Q: The target is a DUF1491 family protein from Rhodobacterales: MARLTARFWVDAYIARLSQHGIPAFVVSHGDDTSGAVLIKLSTLDGQAALFHRSFDLDTGAQRWTEMSCGTDREVDESIMRQRSFDPDLWVIEVEDKHGRHLLDEEGLA

The starting nanobody, numbered sequentially, is: QVQLVESGGGLVQAGGSLRLSCAASGFTFSINSMHWYRQAPGKEREWVAAIDAIDDSTHYADSVKGRFTISRDNAKNTVYLQMNSLKPEDTAVYYCNVVLESRSGRLYVYWGQGTQVTVSA

Predicted complex (target, then binder):
């Protein structure tokens, strides 16, 4: 699949979440074309995790991996640090008490 | 109130063409990217095509690339899907879709009612 723009990827991801009843919020609006995307998963118990795409040298593929986790505040501090280094960054917060982020589902690059 | 209304579906023989339309209202059409999805019986809804609000660039799923064309008319608040060289596997309900961001940052997903496309062998 040709690489989607950041905006299209975000739209498609949100549509997937909606089909499963999982709400999402824009924490930081990044560059529509090439902005990197971070996903904050809030489990609604004061805990959160932050996911990013990383390159897997063994497989040659990009994959979503957890880059940090902790309290909601600790993850927000991590987000603020990432945004200070990359002003084009998208941050999407996903809320699900069962921890369903759906990032590993096929059909999204 | 946001509304998306698809039309133009029908029964067509393999190799034929159809043009779907989606009339949109209740939001600022020209600044929002628009998407087409489809859902075949017993399957999850899958993304088909998108058109970017900023530069009208278009993107397609591999299964339809070269056969389908998405376009928009901002004056009519309408997005189109021209479907050529149709195959039986294109049989599905086709949905128009938009994701809107509220002032608080909440994302809302809107779907049309869908229009049936049936491609006979």
């Amino acid at each position: 699949m040709a690489r989607l723009t950041a905006r299209f990827w975000v739209d498609a991801y949100i549509a997937r979440l909606s089909q499963h009843g999982i709400p999402a919020f824009v924490v930081s609006h990044g560059d529509d074309t090439s902005g990197a995307v971070l996903i904050k998963l809030s489990t609604l118990d004061g805990q959160a995790a932050l996911f990013h795409r990383s390159f897997d040298l063994d497989t040659g593929a990009q994959r979503w991996t957890e880059m940090s986790c902790g309290t909601d505040r600790e993850v927000d501090e991590s987000i603020m640090r990432q945004r200070s280094f990359d002003p084009d960054l998208w941050v999407i917060e996903v809320e699900d008490k069962h921890g369903r982020h759906l990032l590993d589902e096929e059909g999204l690059a | 109130q946001v509304q998306l209304v698809e039309s133009g579906g029908g029964l067509v023989q393999a190799g034929g063409s159809l043009r779907l339309s989606c009339a949109a209202s209740g939001f600022t059409f020209s600044i929002n990217s628009m998407h087409w999805y489809r859902q075949a019986p017993g399957k999850e809804r899958e993304w088909v095509a998108a058109i970017d609000a900023i530069d009208d660039s278009t993107h397609y799923a591999d299964s339809v690339k070269g056969r389908f064309t998405i376009s928009r008319d901002n004056a009519k608040n309408t997005v189109y899907l021209q479907m050529n060289s149709l195959k039986p596997e294109d049989t599905a309900v086709y949905y128009c879709n938009v994701v809107l961001e509220s002032r608080s940052g909440r994302l809302y997903v809107y779907w049309g009612q869908g229009t049936q496309v049936t491609v006979s062998a």

A: All structures and binding outcomes here are predicted by a model, and none is measured.

Q: Is the nanobody with I31L and D55E a tighter or a looser binder?

A: Neither; predicted affinity roughly matches the start, which remains the current lead. Position 31 in CDR1 and position 55 in CDR2 make no lasting target contact before or after, and both mutations preserve side-chain character.

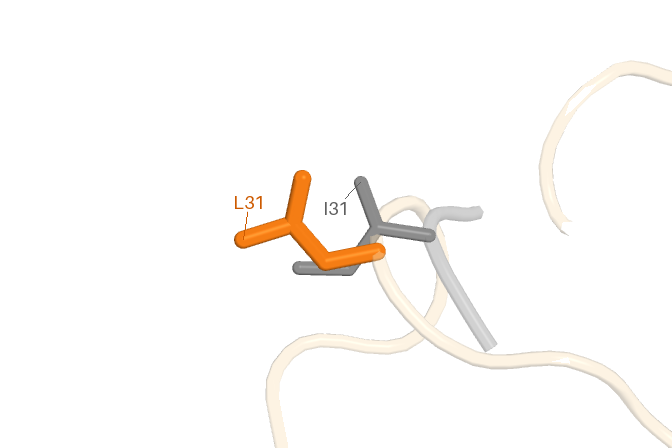
I31L, with no target residue near enough to draw; close-ups show old side chains gray, new ones orange and target residues blue. These views use one predicted model apiece and draw its polar contacts as dashes; the description keeps to bonds found in a majority of the models.

Q: Do V99H, E101I and L107F in CDR3 tend to improve or spoil binding?

A: They are predicted to spoil it. In the current lead, Val99 rests against target Asp11 and Ile14, Glu101 hydrogen-bonds to target His29, and Leu107 lies against target Ile14, Ala24 and Val26. The variant has no reliable placement. Its larger rings may crowd this patch, and isoleucine cannot keep the side-chain hydrogen bond.

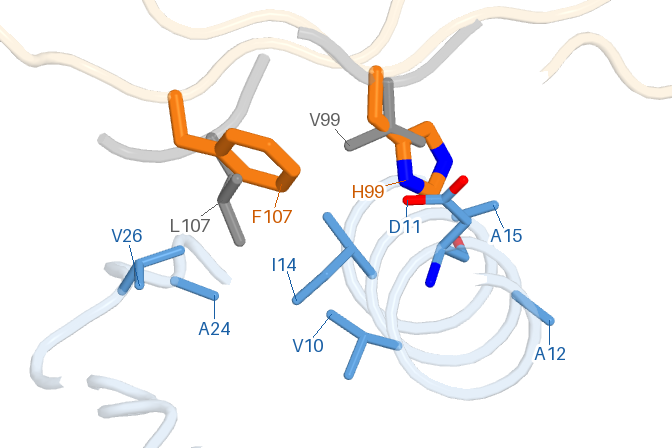
L107F and V99H laid onto the earlier pose, with target Asp11, Ile14, Ala24 and Val26.

Q: If the current lead acquires I31V, D52R and G105E, which way does binding move?

A: Downward, the model predicts, and the pose becomes uncertain. Binder Ile31 has no regular partner, but Asp52 lies against target Phe8, and Gly105 forms a backbone hydrogen bond with target Val26. Arginine may be too long at 52, or losing glycine's flexibility may disturb that backbone pairing.

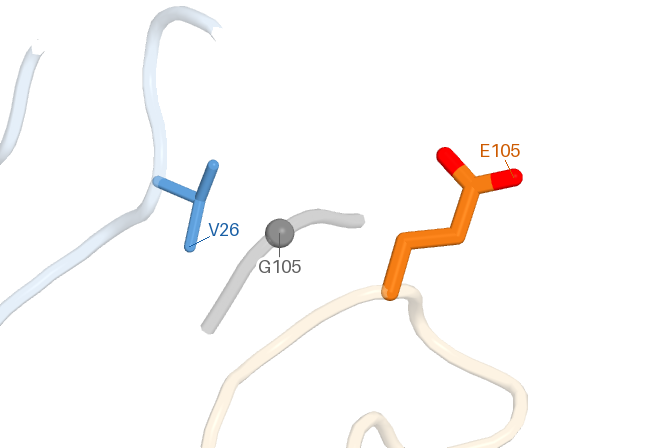
G105E laid onto the earlier pose, with target Val26.

Q: Evaluate V99Y, R106Y and L107I: better, worse or equivalent?

A: A worse predicted binder, with no dependable pose. Tyrosine adds bulk where binder Val99 meets target Asp11 and Ile14, and replaces Arg106 against target Phe25. Isoleucine changes the branching at 107, whose backbone bonds to target Ala24. Shape may matter here as well as hydrophobicity.

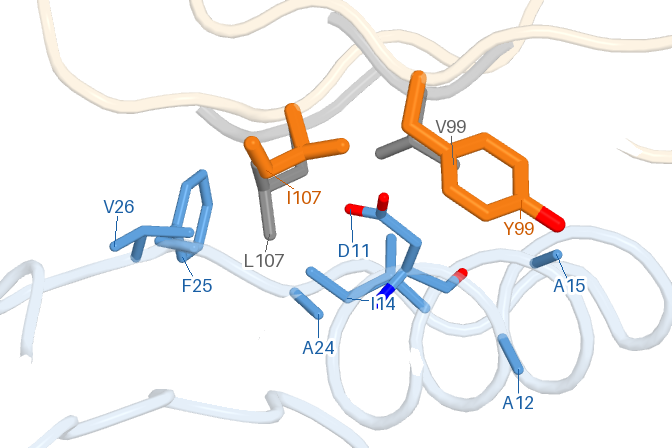
L107I and V99Y, with target Asp11, Ile14, Ala24, Phe25 and Val26.

Q: Is the I54W, G105I variant tighter or looser?

A: Looser, by prediction, and the model cannot place it with confidence. Both mutations add bulk, one where CDR2's Ile54 touches target Asp32, the other where Gly105 pairs with target Val26. Both variants replacing this glycine fare worse, suggesting little room there, though neither changes it alone.

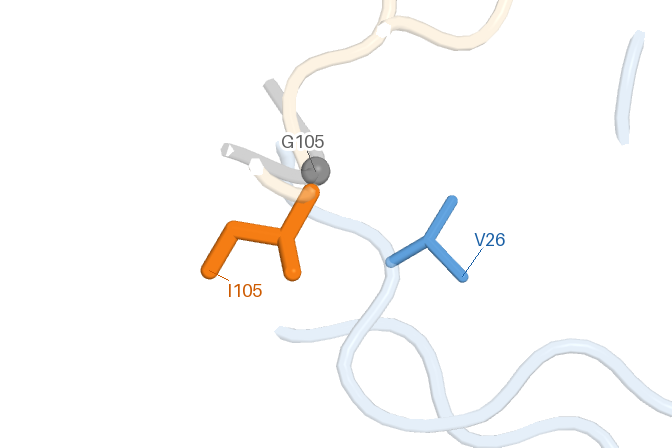
G105I, with target Val26.

Q: Do S33E, L107E and V109D improve or spoil binding?

A: They are expected to spoil it, leaving the pose unresolved. Binder Ser33 contacts target Phe8, while Leu107 and Val109 flank target Ile14, with Val109 also reaching Ala15 and Ser18. Burying carboxylates against this largely nonpolar surface probably strips their water with little in return.

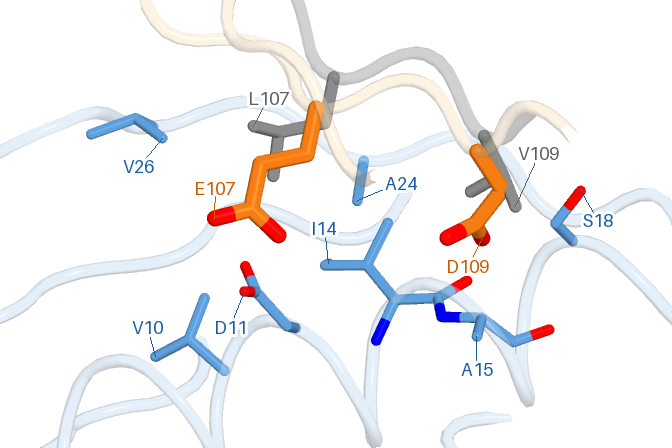
L107E and V109D laid onto the earlier pose, with target Ile14, Ala15, Ser18 and Val26.

Q: Which way does binding move with I51M and D52S in CDR2?

A: Probably nowhere; the prediction stays flat and the current lead stands. Methionine at 51 only grazes target Phe8, as isoleucine does, and serine at 52 keeps aspartate's contact with that ring. In this pose, a small side chain seems sufficient without the charge.

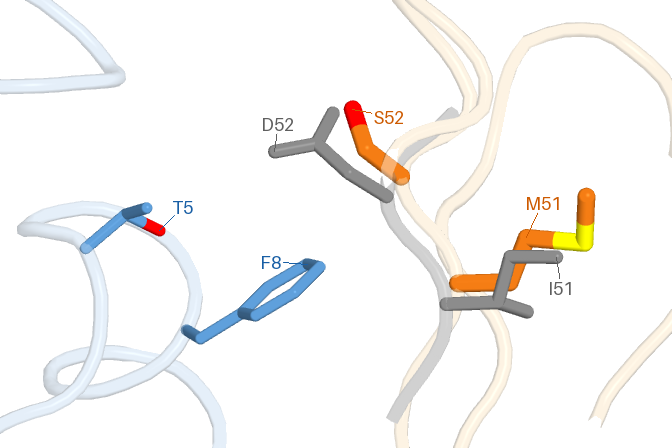
D52S and I51M, with target Thr5 and Phe8.

Q: How do A50K, I54T and R106Y compare?

A: They give a worse predicted binder that settles into no clear pose. Binder Ala50 sits against target Phe8, where a long, charged lysine may not fit. The contacts of Ile54 with target Asp32 and Arg106 with target Phe25 could also suffer, so the cause is unresolved.

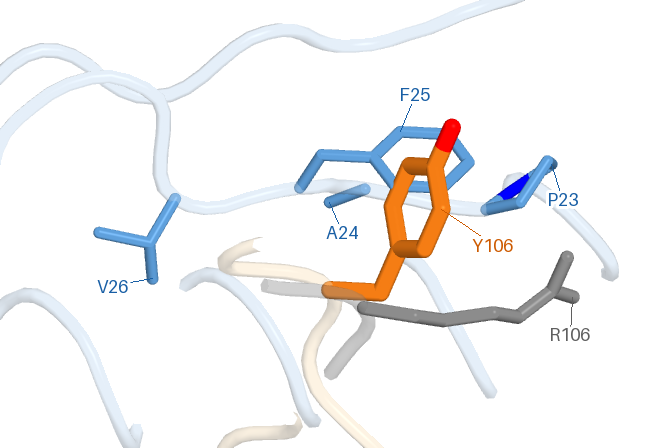
R106Y laid onto the earlier pose, with target Pro23, Ala24, Phe25 and Val26.

Q: Tighter or looser with I31M and L107D?

A: Looser in the model, with no trustworthy pose. Binder position 31 is off the interface and tolerates leucine, so suspicion falls on 107. Aspartate there would put a short, charged group against target Ile14 and Val26, whose hydrocarbon side chains suit leucine.

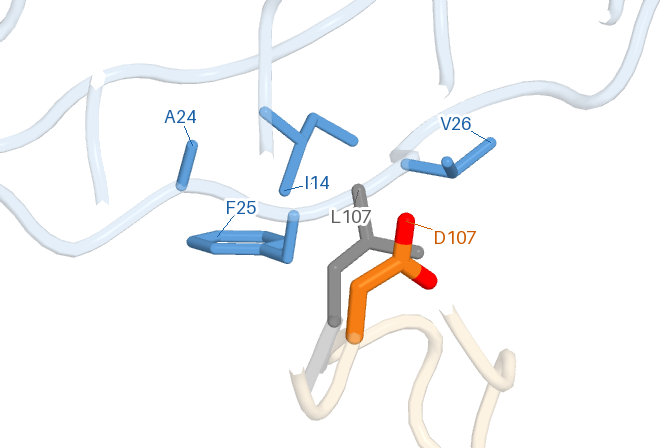
L107D, with target Ile14, Ala24, Phe25 and Val26.

Q: Do S33D, D55E and N97I improve or spoil binding?

A: They are predicted to improve it, and this variant becomes the current lead. Binder Asp33 keeps serine's contact with target Phe8 but brings a like charge near target Asp11. Position 55 still has no partner, and 97 still just brushes target Ala15. Binder Arg106 gains contact with target Pro23, while Trp111 leaves target Ala15. These contacts do not clearly explain the gain.

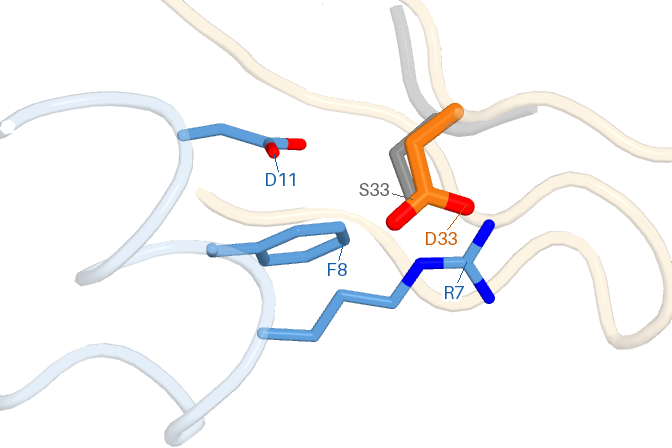
S33D, with target Arg7, Phe8 and Asp11.

Q: If the current lead acquires F29D and S102D, where does binding go?

A: Sharply upward in the prediction, making this the current lead. Neither position, in CDR1 and CDR3 respectively, holds a target contact before or after, but the pose shifts. Binder Asn32 takes over the hydrogen bond to target Asp11 from His35, which now meets target Ala12. Binder Asp33 also comes against Asp11, and Trp47 leaves target Leu4. The effect seems indirect, perhaps through loop shape, and neither mutation can be credited alone.

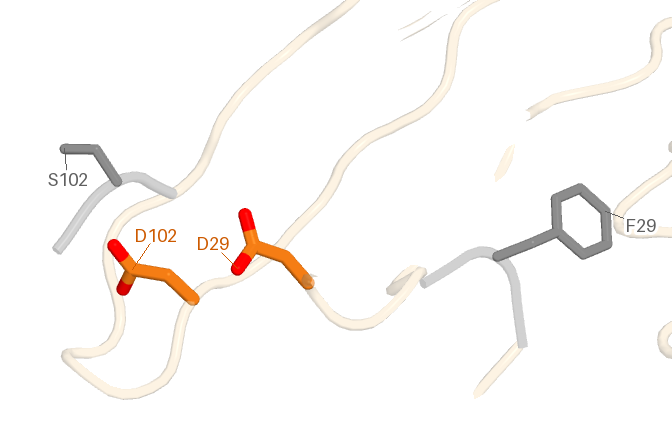
F29D and S102D, with the old binder laid onto the new pose and no target residue near enough to draw.

Q: Evaluate D33S, E55A and S104R.

A: Equivalent by prediction, so the current lead stays. Binder Asp33 now has a salt bridge with target Arg7 but sits near the like charge of target Asp11. Serine gives up both and hydrogen-bonds to Asp11, plausibly an even trade. Alanine at 55 loses glutamate's contact with target Thr5, and position 104 finds no partner either way.

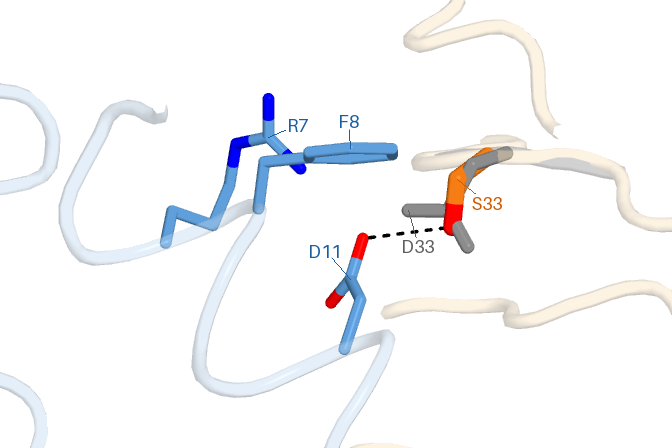
D33S, with target Arg7, Phe8 and Asp11.

Q: Is the S30R, D33S, S104A variant tighter or looser?

A: Tighter, the model predicts, and it becomes the current lead. Unlike the serine it replaces, binder Arg30 reaches the target, forming a salt bridge with its Asp32 despite lying near its positive Arg7. Binder Ser33 again hydrogen-bonds to target Asp11, position 104 stays out of contact, and Leu107 moves from target Asp11 to Ile14. Since D33S also appears in the preceding neutral variant, the new salt bridge is a plausible cause, though it is not isolated.

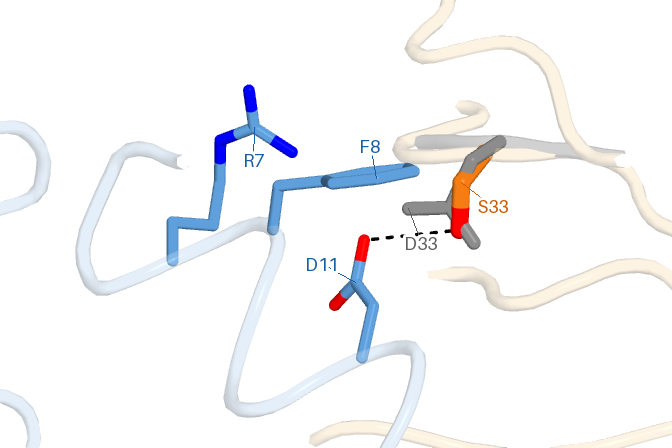
D33S, with target Arg7, Phe8 and Asp11.

Q: Do A50S, I97R and V99Y improve or spoil binding?

A: They spoil predicted binding badly, and no reliable pose emerges. Serine adds polarity where binder Ala50 meets target Phe8. Arginine and tyrosine add bulk facing the target helix, where Ile97 skims Ala15 and Val99 contacts Asp11. Crowding is plausible, and would fit the other variants with a ring at 99.

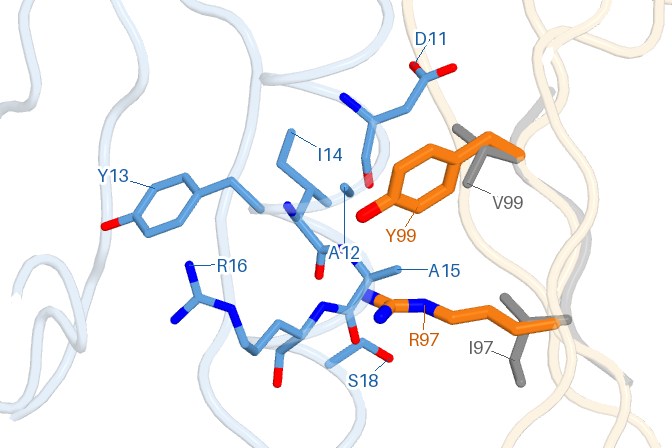
V99Y and I97R laid onto the earlier pose, with target Asp11, Ala12, Ile14 and Ala15.

Q: Which way does binding move with N32L, D52V and E55T?

A: Steeply downward in the model, with the placement in doubt. Leucine cannot reproduce binder Asn32's side-chain hydrogen bond to target Asp11, nor valine the salt bridge Asp52 now makes with target Arg7. Binder Glu55 only skims target Thr5 and Arg7, so the lost polar pairings are likelier causes.

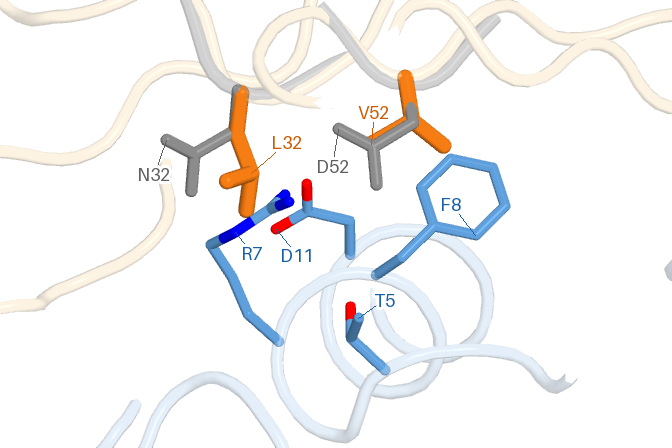
N32L and D52V laid onto the earlier pose, with target Thr5, Arg7, Phe8 and Asp11.

Q: Better, worse or equivalent with A50G, D52P and E55M in CDR2?

A: A far worse predicted binder, without a convincing pose. Glycine removes the methyl group that binder Ala50 presents to target Phe8. Proline removes Asp52's charge beside target Arg7 and may distort the loop, while methionine replaces the peripheral Glu55. The charge at 52 may matter more now than in the earlier pose, where serine is tolerated.

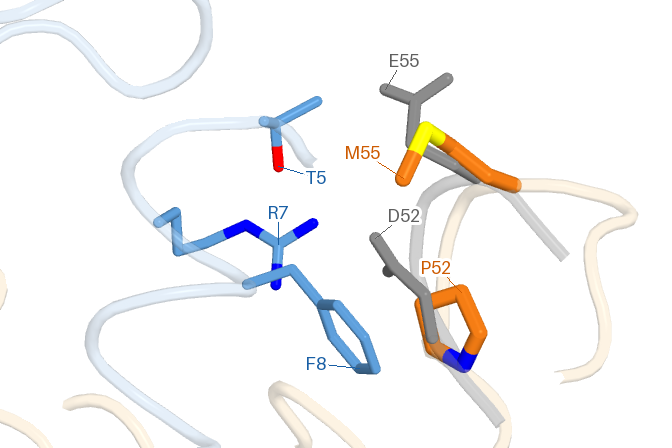
D52P and E55M laid onto the earlier pose, with target Thr5, Arg7 and Phe8.

Q: Tighter or looser with A53L and I97N?

A: Neither; predicted affinity is about level, and the current lead stays. Binder position 53 remains out of contact, and asparagine at 97 grazes target Ala15 as isoleucine does. Binder His35 regains target Phe8, Arg45 adds a hydrogen bond involving backbone with target Gln19, and Ser33 sits less closely against target Asp11, with no clear net effect.

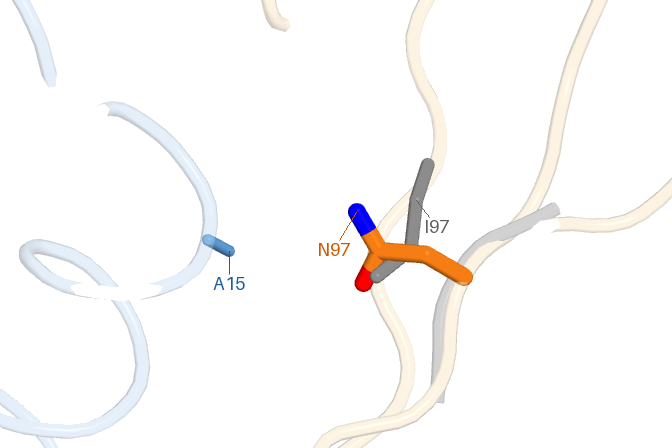
I97N, with target Ala15.

Q: Do T58A and I97N improve or spoil binding?

A: They seem to do neither in the prediction, so the current lead holds. Binder position 58 in CDR2 has no steady partner as threonine or alanine, and 97 keeps its faint contact with target Ala15. Isoleucine there appears dispensable in this pose.

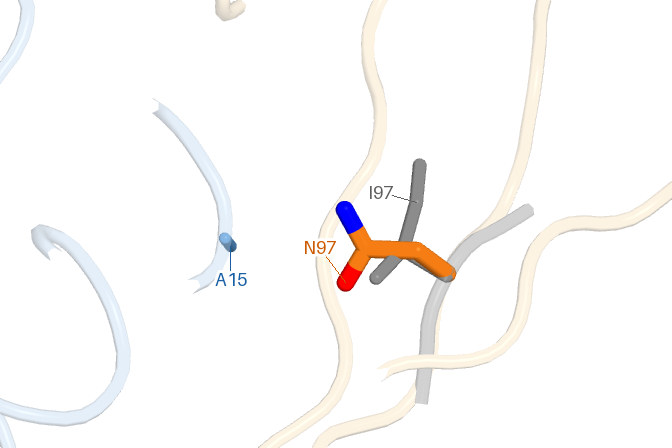
I97N, with target Ala15.

Q: Which design is best overall?

A: The one carrying F29D, S30R, D55E, N97I, S102D and S104A, with position 33 back to serine. It is predicted to bind far better than the start, with a confidently modelled interface: QVQLVESGGGLVQAGGSLRLSCAASGFTDRINSMHWYRQAPGKEREWVAAIDAIEDSTHYADSVKGRFTISRDNAKNTVYLQMNSLKPEDTAVYYCIVVLEDRAGRLYVYWGQGTQVTVSA

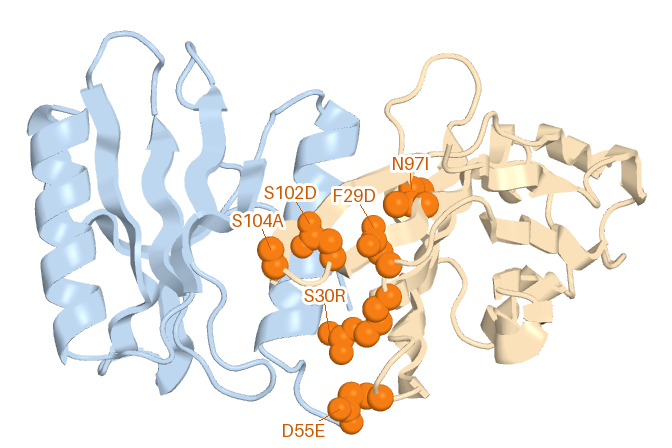
The whole final complex, with the target pale blue, the binder pale orange and side chains that differ from the start as orange spheres.

Q: What does this target want from a binder?

A: The predictions favor small side chains at binder positions 33, 50 and 52 around target Phe8, with His59 alongside. They favor aliphatic residues in CDR3: Val99 against target Asp11, Leu107 against target Ile14 and Val26, and Val109 against target Ile14, Ala15 and Ser18.

Polar partners complete the modelled interface. Binder Asn32 and Ser33 hydrogen-bond to target Asp11, Asp52 pairs with target Arg7, Arg30 with target Asp32, and Glu101 with target His29. From the framework, Trp47 meets target Leu108 and Ala109, while Tyr37 and Trp111 meet target Gln19. Binder Asp29 and Asp102 are favored as a pair despite making no lasting contact.

The predictions argue against rings at 99, acids at 107 or 109, lysine at 50, replacing Gly105, and giving up the polar groups at 32 and 52 in the final pose. Each warning comes from combined mutations, so no single one is established as the cause.